The target is an HNH nuclease domain-containing protein from Aetokonthos hydrillicola.

Target sequence: MSKVRQNYWKLVLEETETRCIYSNLVLTTDNISLDHYLPWSFVAHDLLWNLIPIIPSVNSSKSNNIPSVDKYFHKFIELQHLGLTVSKNKMTDQEWNKYIESYIADLKITDRNNLLDYKILTIAYSNTVLPLVSLAINQGFSGNWYY

Starting minibinder sequence: GEEERQAIIAILRPMTNEVVETVTSILEENPDLDELDLDMVIQAGYSALFQINVFAQAHVNDKELLKEIQEAAEKLYELEEAN

Every structure and binding outcome described here comes from computation, not from experiment.

## Variant 1: Q43M, F50W

In the starting binder, the first parent, Q43 touches target L47 and hydrogen-bonds to S102, while F50 lies against target H45, W49, D106 and L132. Substituting both is predicted to weaken binding. Methionine drops the hydrogen bond, and tryptophan shifts toward target F42 and V43, where binder N53 loses its bonds to their backbone. The larger ring may crowd out that polar pairing.

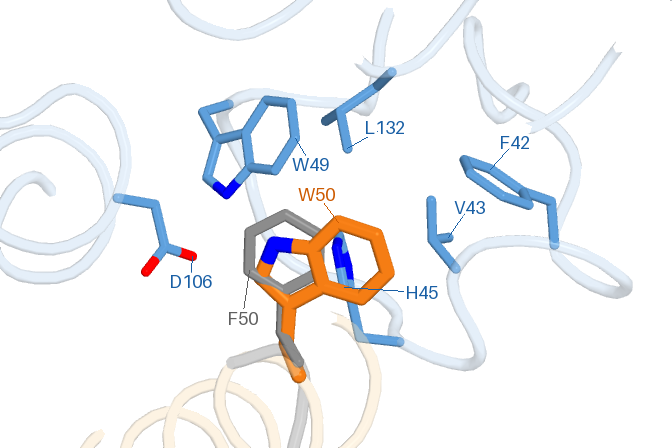
F50W among target F42, V43, H45 and L132, with the old side chain gray, the new one orange and target residues blue. Throughout, dashed lines are the polar contacts of just the one model drawn; a bond that most other predictions lack is treated as absent in the text.

## Variant 2: L36F, D39P, E80F

Binder L36 rests on target E95, K98 and Y99, and binder D39 and E80 both engage target S2 and R5. The predicted effect is strongly negative. No reliable bound arrangement emerges, possibly because both acidic partners of R5 disappear and proline disturbs helix 2.

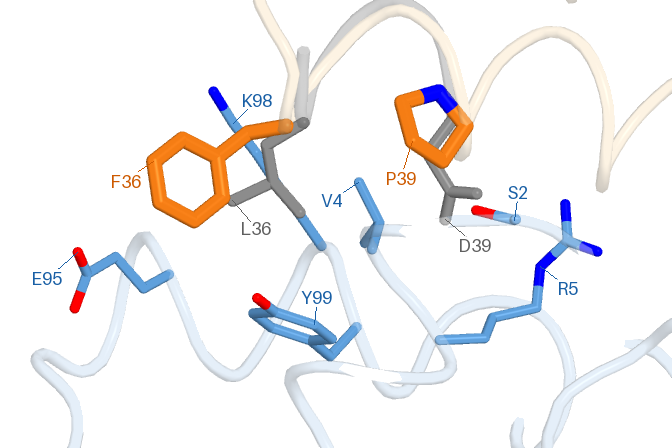
L36F and D39P overlaid on the parent's pose, near target R5, K98 and Y99.

## Variant 3: S47N, V54F, Q57K

Along helix 2, S47 hydrogen-bonds to target D106, V54 touches target L132, and Q57 bonds to the backbone of target F42. This variant is expected to be a weaker binder. Phenylalanine additionally reaches target L135, but both hydrogen bonds vanish, which may outweigh the extra nonpolar contact.

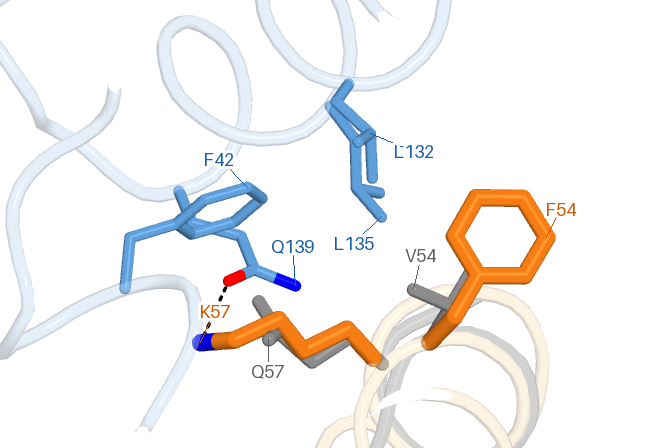
Q57K and V54F beside target F42, L132, L135 and Q139.

## Variant 4: F50L, Q57R

Leucine replaces the ring beside target H45 and W49, and arginine replaces the glutamine lying on target F42, L135 and Q139. The pair is predicted to strengthen binding, and this variant becomes the parent. R57 keeps the F42 bond and adds hydrogen bonds to target Q139 and the S41 backbone. Since L50 loses contacts, arginine's long reach and multiple donors are the likelier, though unproven, explanation.

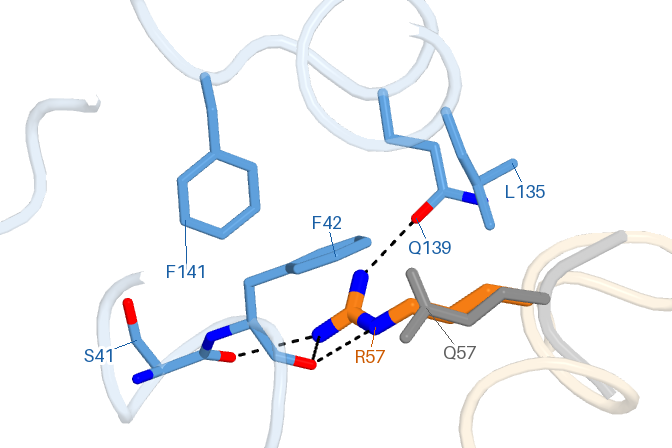
Q57R with target S41, F42, L135 and Q139.

## Variant 5: L50F, Y77H

Binder L50 touches target H45 and D106, and Y77 on helix 3 bonds to the backbone of target M1. Predicted binding is essentially unchanged, so the parent stays. The restored ring adds target V43, W49 and L132, whereas H77 only grazes the surface. Gains and losses may cancel.

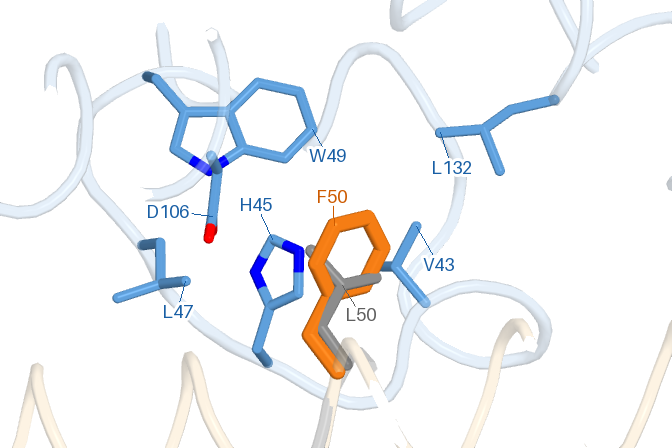
L50F among target V43, H45, W49, D106 and L132.

## Variant 6: I42Q, Q43T

Binder I42 merely brushes target R5, while its neighbor Q43 hydrogen-bonds to target S102 and the L48 backbone. By the model, this variant is much less likely to bind. Q42 finds no lasting partner, and T43 touches target L47 and S102 without either bond. Threonine is probably too short to span the same polar groups.

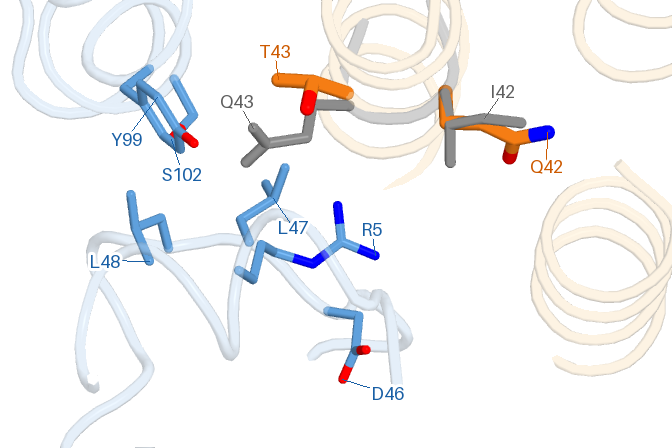
Q43T and I42Q near target R5, L47, L48 and S102.

## Variant 7: Q43L, A58G, E80K

These substitutions remove the hydrogen-bonding amide of Q43, trim A58 at the fringe of target L135, and reverse the charge that E80 presents to target R5. They are predicted to diminish binding sharply. The model cannot place the binder with confidence. Repulsion from R5, lost hydrogen bonds and a helix loosened by glycine are all plausible causes.

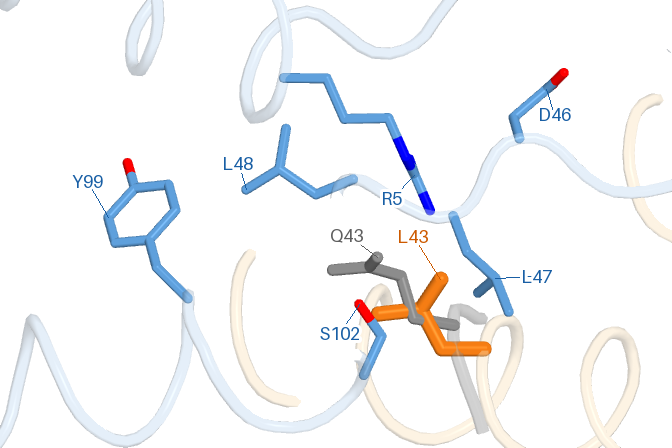
Q43L near target R5, L47, L48 and S102.

## Variant 8: L36I, R57K, N61F

Binder L36 sits against target E95, K98 and Y99. R57 bonds to target S41, F42 and Q139, and the binder's loop residue N61 skims Q139. A far weaker binder is expected. I36 loses E95, and although F61 leans on Q139, K57 makes neither bond to the target backbone. Positive charge alone apparently cannot replace arginine's broad guanidinium group.

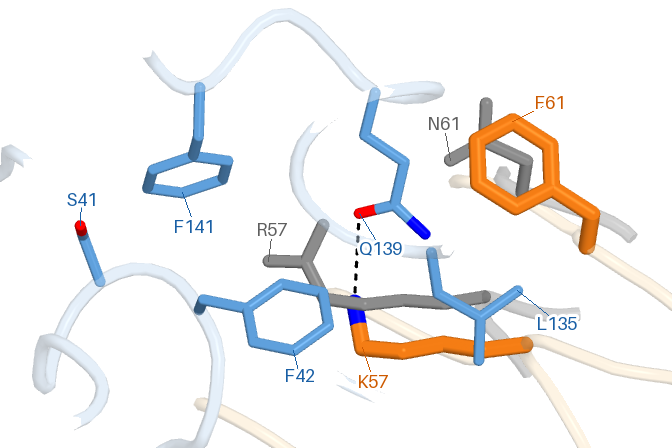
R57K and N61F beside target S41, F42 and Q139.

## Variant 9: M40E, L50F, E74M

In the parent, M40 touches target K98, L50 meets target H45 and D106, and E74 lies on target W40. The predicted effect is positive, and all three substitutions carry forward. F50 again spreads across target V43, W49 and L132, M74 offers W40 a nonpolar neighbor, and E40 comes near the like charge of target E101. Better packing may outweigh that repulsion, but no single substitution can be credited.

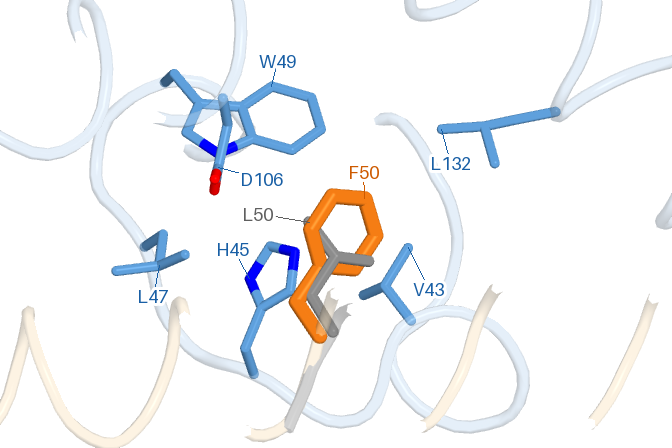
L50F against target V43, H45, W49 and L132.

## Variant 10: D37A, R57E, N61Y

Binder D37 forms a salt bridge with target K98, while binder R57 and N61 converge on target Q139. Changing all three is predicted to weaken binding greatly. Y61 still touches Q139, but the bridge is gone and E57 only rests on target F42. Glutamate cannot donate hydrogen bonds to backbone carbonyls, which probably contributes.

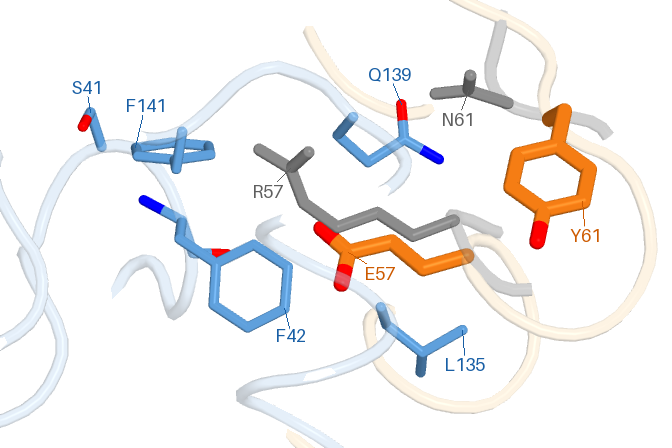
R57E and N61Y near target S41, F42 and Q139.

## Variant 11: L36D, R57M

An acid replaces the leucine on target E95, K98 and Y99, and methionine replaces the hydrogen-bonded arginine. The model makes this variant far less likely to bind. D36 scarcely meets the target, and M57 touches target F42 and Q139 without bonding to them. Each site seems to receive the wrong polarity.

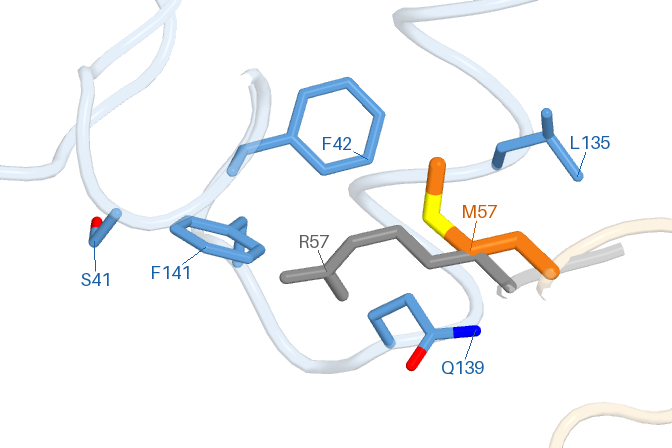
R57M with target S41, F42 and Q139.

## Variant 12: F50A, N53D

Binder F50 covers the patch around target H45 and W49, and N53, a helical turn away, bonds to the backbone of target F42 and V43. The predicted effect is large and negative. Alanine leaves the patch mostly bare, and aspartate holds no stable contact, presumably because it lacks asparagine's donor group.

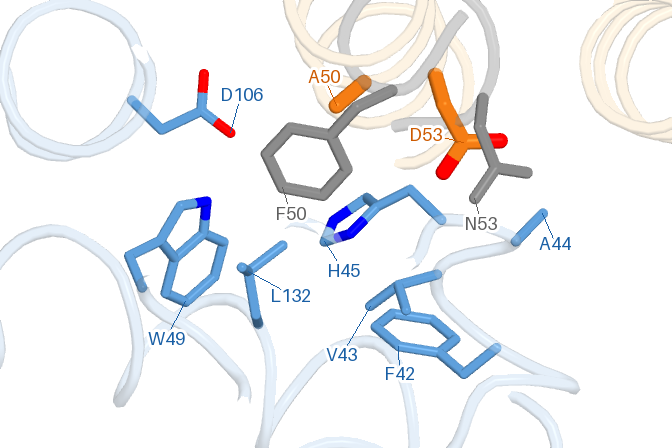
F50A and N53D among target F42, V43, H45 and W49.

## Variant 13: E35I, M74G, Y77F

Binder E35 touches target V4, M74 lies on target W40, and Y77 now only grazes target M1 and D46. The predicted effect is neutral, and the parent is retained. I35 keeps V4, F77 stays marginal and G74 loses W40. These contacts may matter little, or new packing by binder L36 and R57 may compensate.

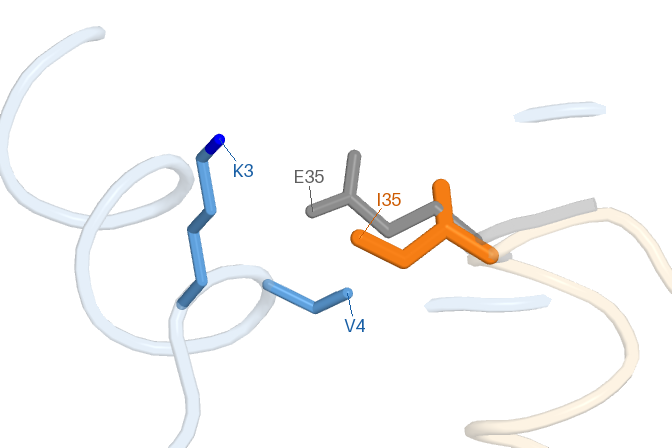
E35I beside target K3 and V4.

## Variant 14: E40K, M74N

Lysine replaces the acid near target E101, and asparagine replaces the methionine on target W40. Together they are predicted to diminish binding. K40 touches E101 and N74 still meets W40, so the contacts do not explain the decline.

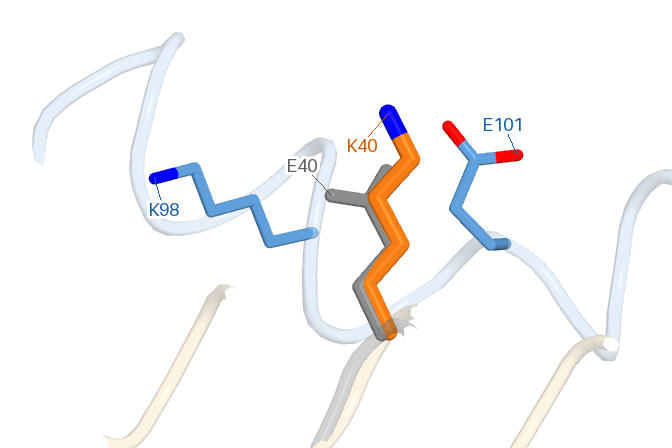
E40K with target K98 and E101.

## Variant 15: E40A, A58E

The binder loses its acid near target E101 and gains one where A58 brushes target L135 and Q139. Binding is expected to stay about the same, and neither substitution is kept. A40 hardly reaches target K98, while E58 settles against L135. The repulsion from E101 appears to be a minor burden at most.

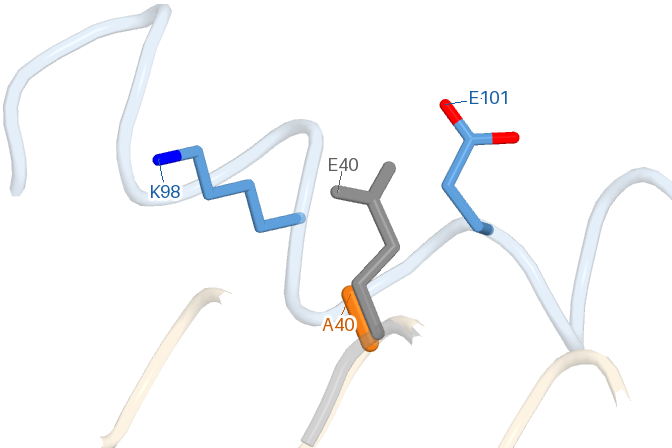
E40A near target K98 and E101.

## Variant 16: N61G, A73K

The binder's N61 touches target Q139, and A73 on helix 3 sits against target A44. This variant is expected to be a much weaker binder. No dependable pose is found. Lysine may not fit where a methyl group did, although glycine could also loosen the loop.

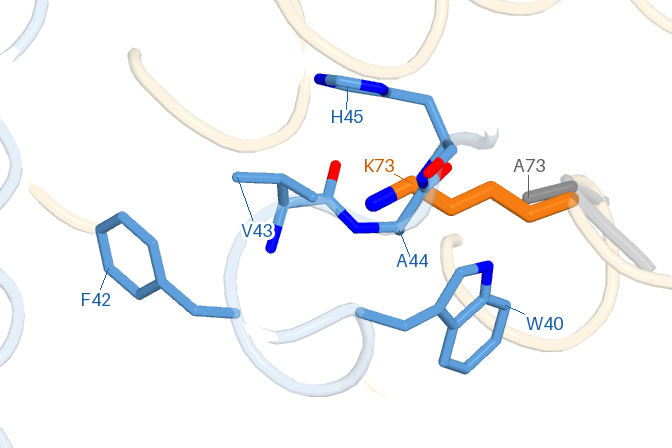
A73K overlaid on the parent's pose, near target W40, A44 and H45.

## Variant 17: D39A, Q51E

Binder D39 touches target V4 and pairs with target R5, while Q51 hydrogen-bonds to target D106. The substitutions are predicted to boost binding, giving a new parent. E51 forms a salt bridge with target K108, and A39 keeps V4. Binder Q43 trades its bond to target S102 for one to R5. The new ion pair and this rearrangement may more than repay the lost bridge.

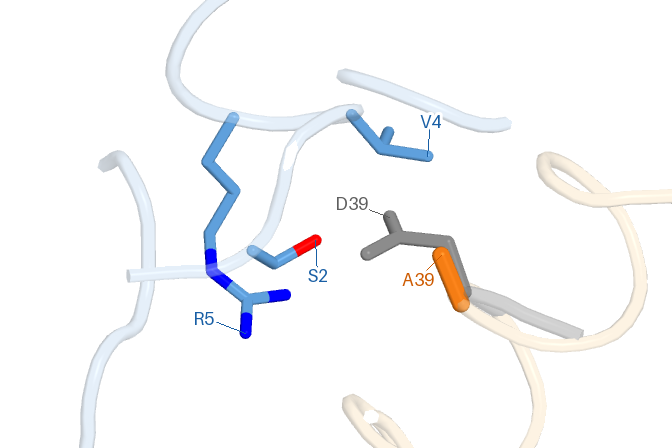
D39A beside target S2, V4 and R5.

## Variant 18: D37N, F50L

Binder D37 pairs with target K98, and F50 spans target V43, H45, W49, D106 and L132. Here the predicted effect is strongly negative. N37 reduces the salt bridge to a hydrogen bond, and L50 retains only H45 and D106. Because leucine is tolerated in variant 4, the lost charge is a likely contributor, though the parents differ.

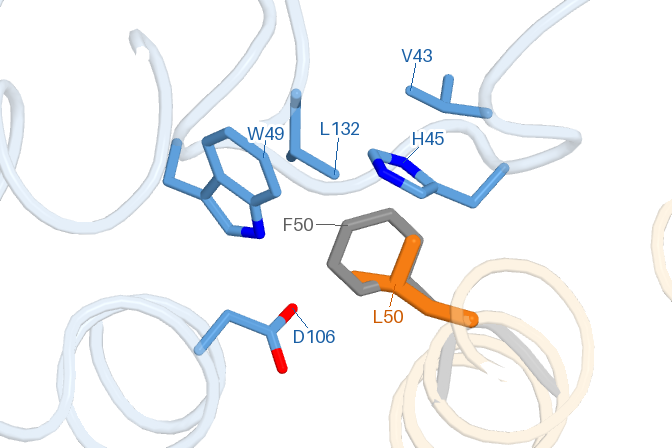
F50L among target V43, H45, W49, D106 and L132.

## Variant 19: F55L, N61L, K63P

Binder F55 and K63 have no persistent target contact, and N61 touches target Q139. The model predicts no appreciable change in binding, so the parent stands. L61 preserves the Q139 contact and the other two remain off the interface, which probably explains the tolerance.

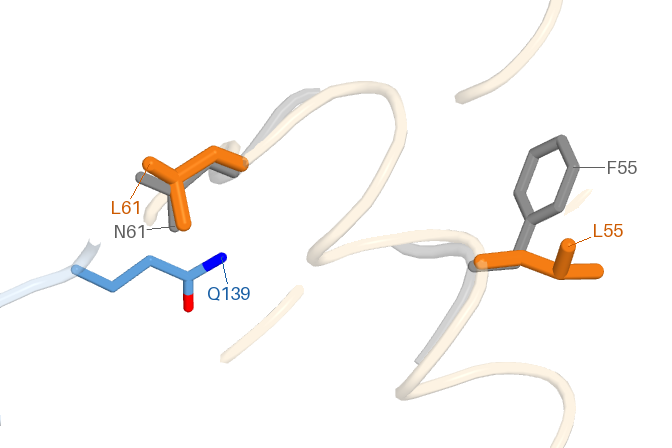
N61L and F55L with target Q139.

## The resulting design

Variant 17 is the best design overall and is expected to be a far stronger binder than the start, with a confidently modelled interface. It carries D39A, M40E, Q51E, Q57R and E74M.

Final sequence: GEEERQAIIAILRPMTNEVVETVTSILEENPDLDELDLAEVIQAGYSALFEINVFARAHVNDKELLKEIQEAAMKLYELEEAN

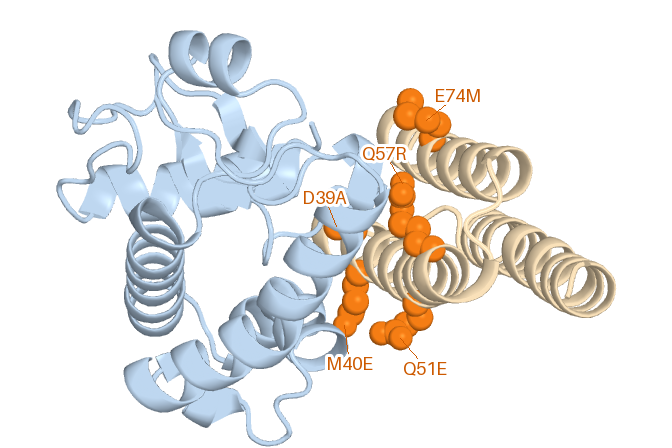
The final complex, with the target pale blue, the binder pale orange and side chains that differ from the start as orange spheres.

## What the target favors

Every variant combines substitutions, so individual preferences are inferences. The predictions favor a binder whose helix 2 supplies well-placed hydrogen bonds: R57 and N53 to the target backbone from S41 to V43, S47 to target D106, and a long amide at position 43. They also favor acids at binder positions 37, 51 and 80, facing target K98, K108 and R5, respectively.

Nonpolar contact comes from binder L36 and a sizeable side chain at 50, where phenylalanine covers the most surface. Alanine suits the close approach of binder position 73, while positions 35, 40, 61, 74 and 77 accept some variation.

The predictions disfavor replacing R57, even with lysine, or removing the amides at 43 and 53. Also best avoided are alanine or tryptophan at 50, an acid at 36, proline at 39, a bulky residue at 73, and loss of the negative charge at 37 or 80.